The target was an XRE family transcriptional regulator from Bacillota, possibly a single domain of the full protein. Its site was a mostly helical surface, where acidic side chains lay alongside histidines and a patch of nonpolar residues.

Target sequence: MILTEEIENSLKNEAEIDDLLKQIHDMDFSEYIHHLFEKYHLKEADIIRKSGLERTYAYKIIRGEKGKNAKDKIYRLALAMNLTQKETNHLLSLNNAGDLYPHNARDLILLNGLLKKQTVEEVNIELYNHDLEPLKD

Starting nanobody: QVQLVESGGGLVQPGRSLRLSCAASGYTIRYRRMAWYRQAPGKQRELVASISSKGSANYADSVKGRFTISRDNGKNTVYLQMNSLKPEDTAVYYCNVVLSEYWGQGTQVTVSS

Structure prediction before any mutation:
């Protein structure tokens, strides 16, 4: 288990670890993504701009609303937020969008984008160069 | 500045009720899971109840059926209705934004004859 500053603060306040684990397990998409905004000190407006998503639709995603092709849109947000593979797959799982899987060629390019901290534009260039569909917006 | 301020604690007789409030300022709780913890002297803080951003509640076994957590996002406030209080419920009660550094300063609940 990787301890975050938030979990460390709760342990410092003598909260029981089993209670913390249960609460982490019970989080939904909106709760988890808002936790990530706080963890990384991110502003929603900046992230939405970097993601290239339409503003109103992006806020709906952040609030936990499902939409068509949400995997690519959640990935755009994750890339803009500089999230790890683990955090990105957790968001995708909470949205029932399916994990990024390295034995899938398209997913491998997306995973490399997270590791290399690429922009959405840079990831789309890599997808194009491999004759794969660009990230849906 | 973010603040969570608990209120509503006090000294009550067994079997009576109290309602705790946790008012947040400088921070919107609308999209966050909120929790009540309690801590008796010499013990770790234990989870009493939590409530999701959409209103789904969970309870510790020791308080199920007696306590009700609720939220009013318009007032940026979380509540804990505590019925059928027992001496074992004596503790400082703390409000917390789950997975955050934000904790209230606590309100004392004492259940005694």
């Amino acid at each position: 288990m990787i301890l975050t500053e938030e979990i460390e603060n709760s342990l410092k306040n003598e909260a029981e670890i089993d209670d913390l684990l249960k609460q982490i397990h019970d989080m939904d998409f909106s709760e988890y993504i808002h936790h990530l905004f706080e963890k990384y000190h991110l502003k929603e407006a900046d992230i939405i701009r970097k993601s290239g998503l339409e503003r109103t639709y992006a806020y709906k995603i952040i609030r936990g609303e499902k939409g068509k092709n949400a995997k690519d849109k959640i990935y755009r947000l994750a890339l803009a937020m500089n999230l790890t593979q683990k955090e990105t797959n957790h968001l995708l799982s909470l949205n029932n969008a399916g994990d990024l899987y390295p034995h899938n060629a398209r997913d491998l390019i997306l995973l490399n984008g997270l590791l290399k901290k690429q922009t959405v534009e840079e990831v789309n260039i890599e997808l194009y160069n491999h004759d794969l569909e660009p990230l849906k917006d | 500045q973010v603040q969570l301020v608990e209120s509503g604690g006090g000294l009550v007789q067994p079997g009576r009720s109290l309602r705790l409030s946790c008012a947040a300022s400088g921070y919107t709780i609308r999209y966050r899971r909120m929790a009540w913890y309690r801590q008796a002297p010499g013990k770790q803080r234990e989870l009493v109840a939590s409530i999701s951003s959409k209103g789904s509640a969970n309870y510790a076994d020791s308080v199920k059926g007696r306590f009700t957590i609720s939220r009013d996002n318009g007032k940026n406030t979380v509540y804990l209705q505590m019925n059928s209080l027992k001496p074992e419920d004596t503790a400082v009660y703390y409000c917390n934004v789950v997975l955050s550094e934000y904790w209230g300063q606590g309100t004392q609940v004492t259940v005694s004859s």

All structures and binding effects described here came from computational prediction, and none was measured. Residues are numbered sequentially along each chain, without an antibody numbering scheme. Each candidate was compared with the parent sequence, meaning the best design up to that point.

The first candidate changed R to S at position 33, in CDR1, and predicted binding was far weaker. The arginine had formed a salt bridge with target E31 and a hydrogen bond to the backbone of target D26, lying against both residues. Serine has neither the reach nor the charge to do the same, a likely explanation, although no reliable pose emerged.

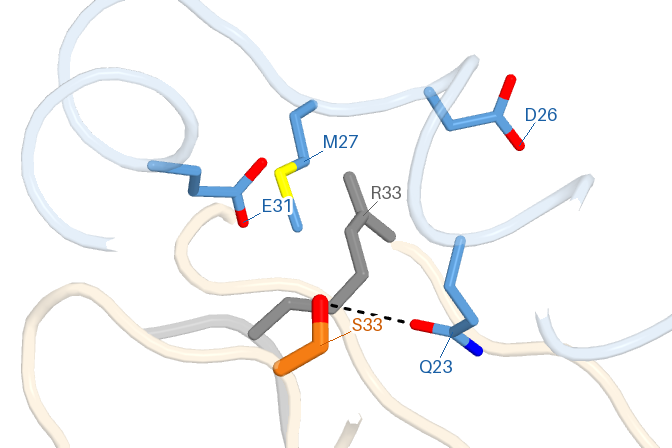
R to S at position 33, with the old side chain in gray, the new one in orange, and target Q23, D26, M27 and E31 in blue. The close-ups each come from a single predicted structure, whose polar contacts are dashed; some don't hold up in repeat predictions, and the text doesn't count them.

Changing R to N at position 33 also ranked far lower, and the complex could not be modelled with confidence. Asparagine can donate hydrogen bonds, but it is short and neutral, which suggested that polarity alone could not replace a long cation beside target E31.

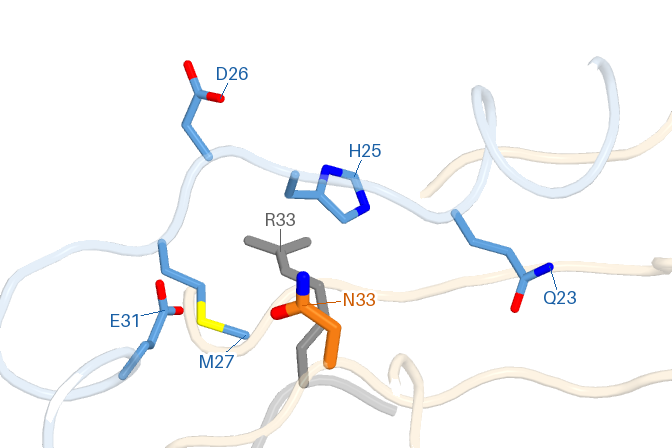
R to N at position 33, near target Q23, D26, M27 and E31.

Next door in CDR1, R to S at position 32 left predicted binding about the same and was not kept. The arginine had rested on target H34 and H35 and paired with E38, whereas serine only grazed target E31. Binder Y27 lost its hydrogen bond to target E38 while binder Y102 gained one, so rearrangement may have offset some of the loss.

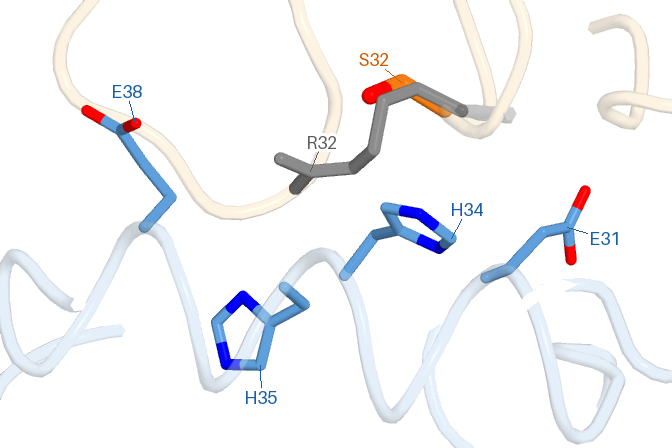
R to S at position 32, with target E31, H34, H35 and E38.

In CDR2, S to K at position 53 was computed to be highly unfavorable. The serine had sat against target E31 and hydrogen-bonded to it through its backbone. A positive charge might seem to suit this acidic neighborhood, but lysine gave no dependable pose, perhaps because the position had little room for a long side chain.

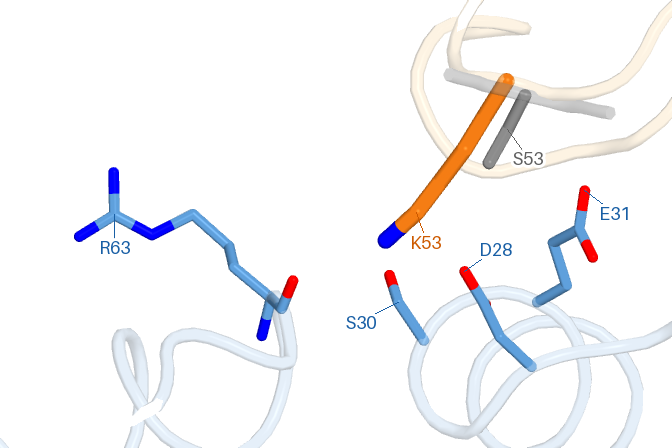
S to K at position 53, with target D28, S30, E31 and R63.

With S to H at position 53, predicted affinity fell. Histidine kept the backbone hydrogen bond to target E31, lay against S30 and E31, and added a hydrogen bond to target D28. However, the neighboring binder residue K54 lost its salt bridge to D28, so the new contact may have displaced a more valuable one.

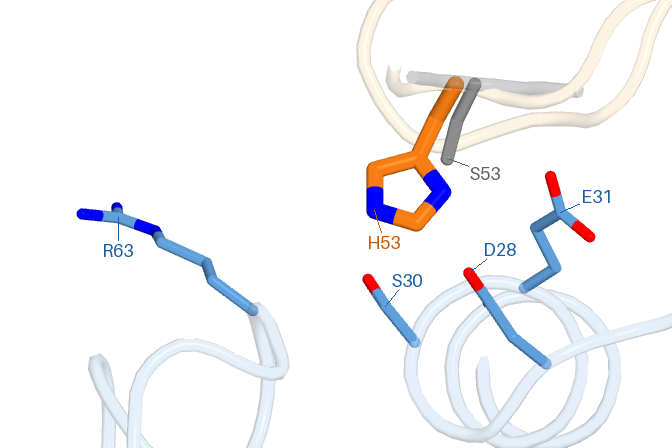
S to H at position 53, beside target D28, S30, E31 and R63.

A to R at position 35, in CDR1, was predicted to boost binding, and this candidate became the parent sequence. Alanine had only brushed target Q23, while arginine lay against it and reached target D19 to form a salt bridge. The pose shifted, and the binder framework gave up the Q39 hydrogen bond to target E14, the Q44 contact with target E16 and the R45 hydrogen bond to the backbone of target N13. The new charge pair, together with the altered pose, apparently outweighed those losses.

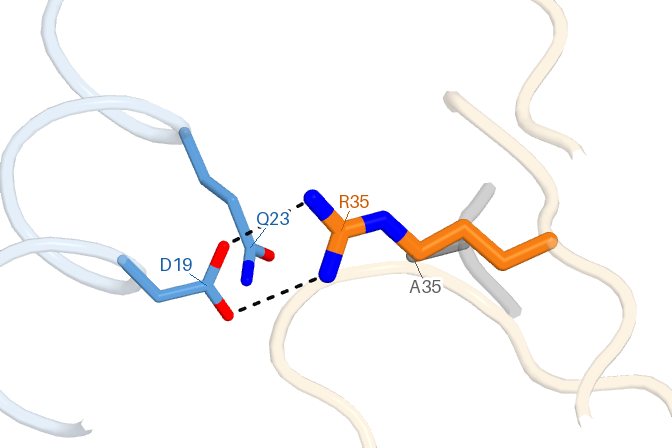
A to R at position 35, with target D19 and Q23.

On the parent sequence carrying R35, S to R at position 53 ranked lower. In this pose serine had also hydrogen-bonded to target E31 through its side chain. Arginine kept only the backbone bond to E31 and took over the salt bridge with target D28 from binder K54. The pose moved again, bringing binder R32 against target H34, binder V98 against target M27, and the backbone of binder L99 into a hydrogen bond with target Q23. Those additions did not appear to repay the disruption in CDR2.

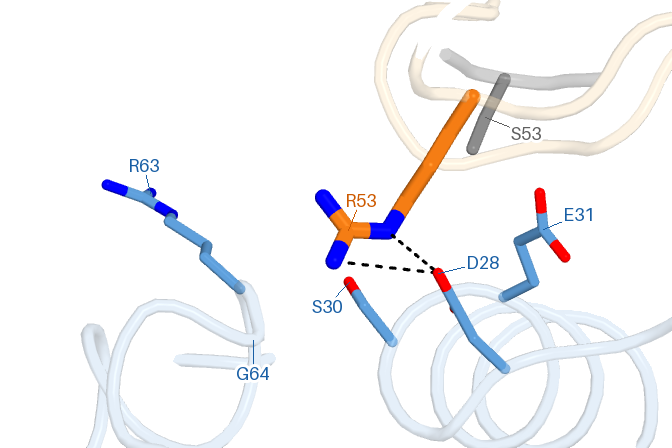
S to R at position 53, with target D28, S30, E31, R63 and G64.

Predicted affinity fell sharply for Y to M at position 31, in CDR1. The tyrosine had nestled against target H34 and R63, both of which offer flat groups that suit an aromatic partner. Methionine is flexible and has no ring, which may explain why no trustworthy pose was found.

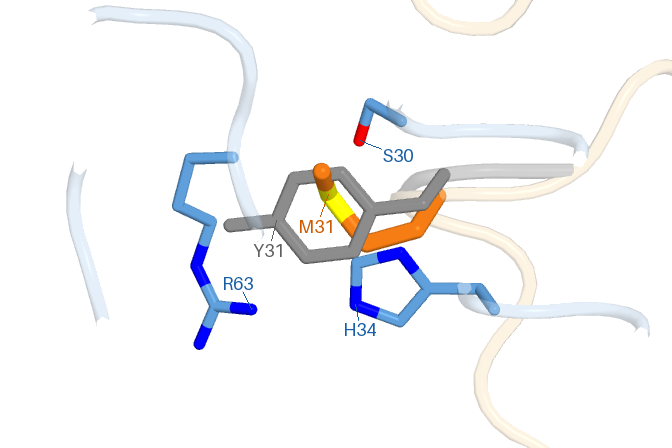
Y to M at position 31, near target S30, H34 and R63.

Y to H at position 31 likewise ranked far lower, leaving the placement of the binder uncertain. An aromatic ring alone was therefore not enough. Tyrosine's larger ring, its hydroxyl or both probably mattered beside target H34 and R63.

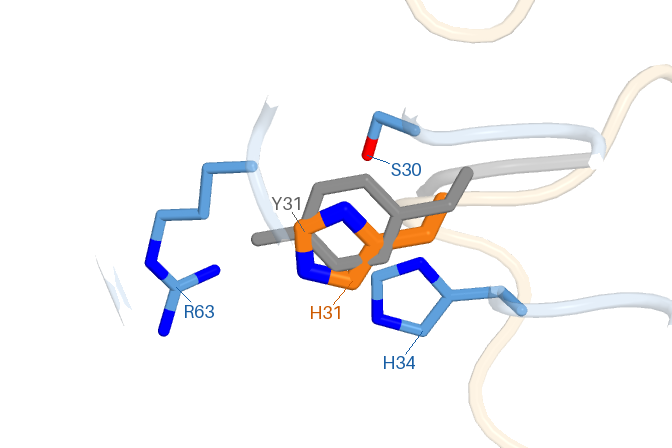
Y to H at position 31, with target S30, H34 and R63.

In CDR3, L to F at position 99 was predicted to diminish binding. Leucine had occupied a largely nonpolar patch formed by target L20, I24 and H35. Phenylalanine retained those partners and also touched target E6, I7, Q23 and M27. Wider contact did not mean a better fit, and the rigid ring may have crowded the patch.

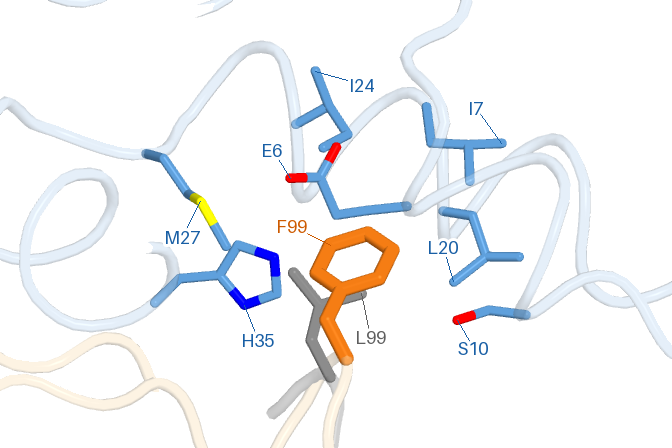
L to F at position 99, among target E6, I7, L20, I24, M27 and H35.

With S to T at position 52, in CDR2, predicted affinity rose, and T52 joined R35 in the parent sequence. Both serine and threonine made only glancing contact with target E31, so the contacts did not explain the gain. The branched side chain might have steadied the loop carrying binder S53 and K54, but that remained conjecture.

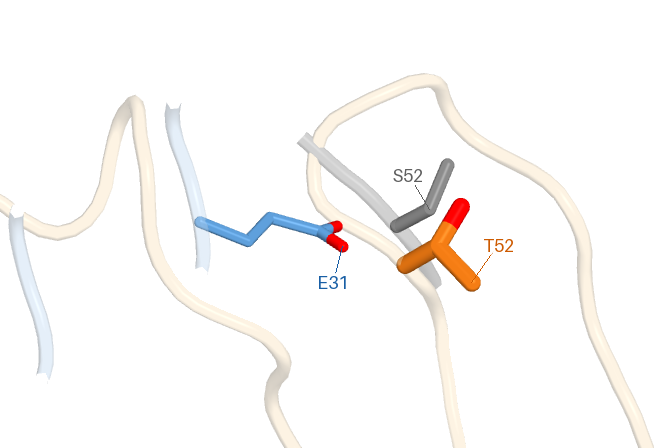
S to T at position 52, with target E31.

L to Y at position 99, made on this updated parent sequence, gave far weaker predicted binding. Tyrosine met the same target residues as leucine, L20, I24 and H35, so the partners alone did not account for the drop. Ring bulk may have been the problem, as with phenylalanine, compounded by placing a hydroxyl in nonpolar surroundings.

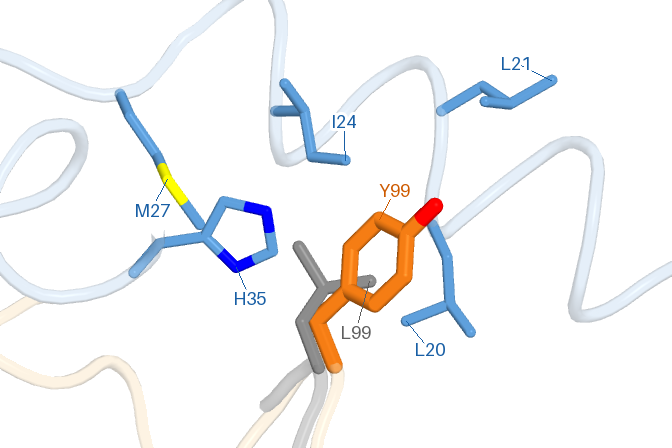
L to Y at position 99, among target L20, L21, I24, M27 and H35.

S to R at position 53, now alongside T52, was again computed to be unfavorable. Arginine paired with target D28 at the expense of binder K54, and the serine's side-chain hydrogen bond to target E31 disappeared. Binder Y27 also lost its packing against target E38. The neighboring threonine did not seem to alter the basic trade.

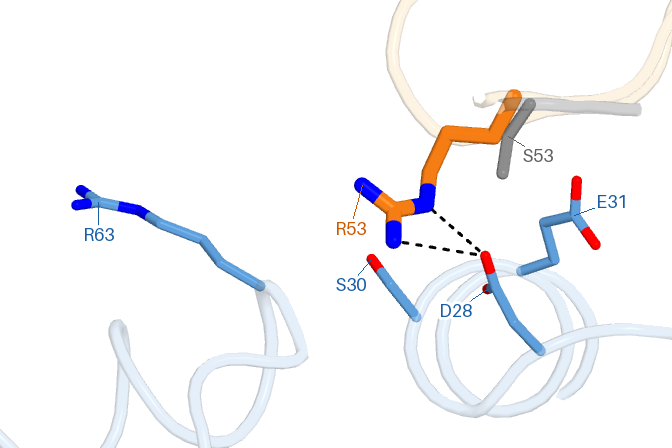
S to R at position 53, near target D28, S30, E31 and R63.

S to K at position 53 ranked far lower on this parent sequence, as it had on the starting one. No credible pose emerged to show what replaced the serine's hydrogen bonds to target E31. Since histidine, arginine and lysine had all ranked below serine, a small side chain seemed to matter more here than added positive charge.

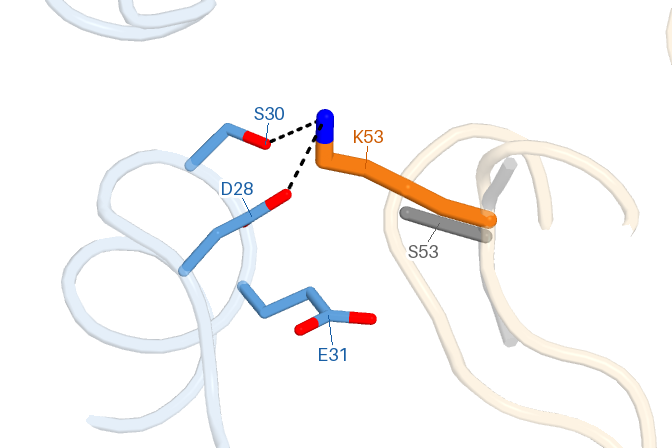
S to K at position 53, beside target D28, S30 and E31.

L to I at position 99 was computed to be roughly neutral, and leucine stayed. Isoleucine held on to target L20 and I24 but no longer met H35. Binder Y31 gained a contact with target S30 and binder K54 a hydrogen bond to it, while binder R33 left target M27 and binder Y102 left target E38. An aliphatic side chain of the same size appeared to be tolerated where the aromatic ones were not.

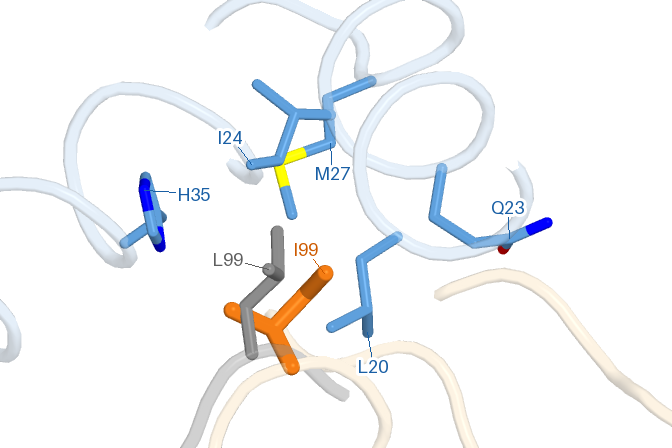
L to I at position 99, among target L20, Q23, I24, M27 and H35.

The best design overall carried A to R at position 35 and S to T at position 52. It ranked far higher than the starting nanobody, and its interface was predicted with moderate confidence.

Final nanobody: QVQLVESGGGLVQPGRSLRLSCAASGYTIRYRRMRWYRQAPGKQRELVASITSKGSANYADSVKGRFTISRDNGKNTVYLQMNSLKPEDTAVYYCNVVLSEYWGQGTQVTVSS

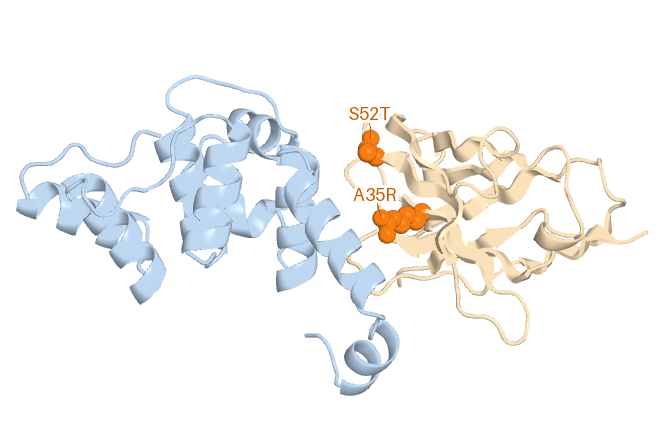
The final complex, with the target in pale blue, the binder in pale orange, and the changed binder side chains R35 and T52 as orange spheres.

The predictions favored a binder that met this target's acidic residues with long, positive side chains from particular positions: R33 to target E31, R35 to target D19 and K54 to target D28. The case for K54 was indirect, since it was never changed itself. Binder R32 paired with target E38 but could become serine at little predicted cost in the starting design. Around these charges, the predictions favored tyrosine at position 31 against target H34 and R63, leucine or isoleucine at 99 against target L20 and I24, a small hydrogen-bonding serine at 53 beside target E31, and threonine at 52.

They disfavored short neutral residues at position 33, methionine or histidine at 31, aromatic rings at 99, and bulky residues at 53, even positive ones. Charge appeared to help when it reached an acidic partner such as target D19, but not when it took over one that a neighboring binder residue already held.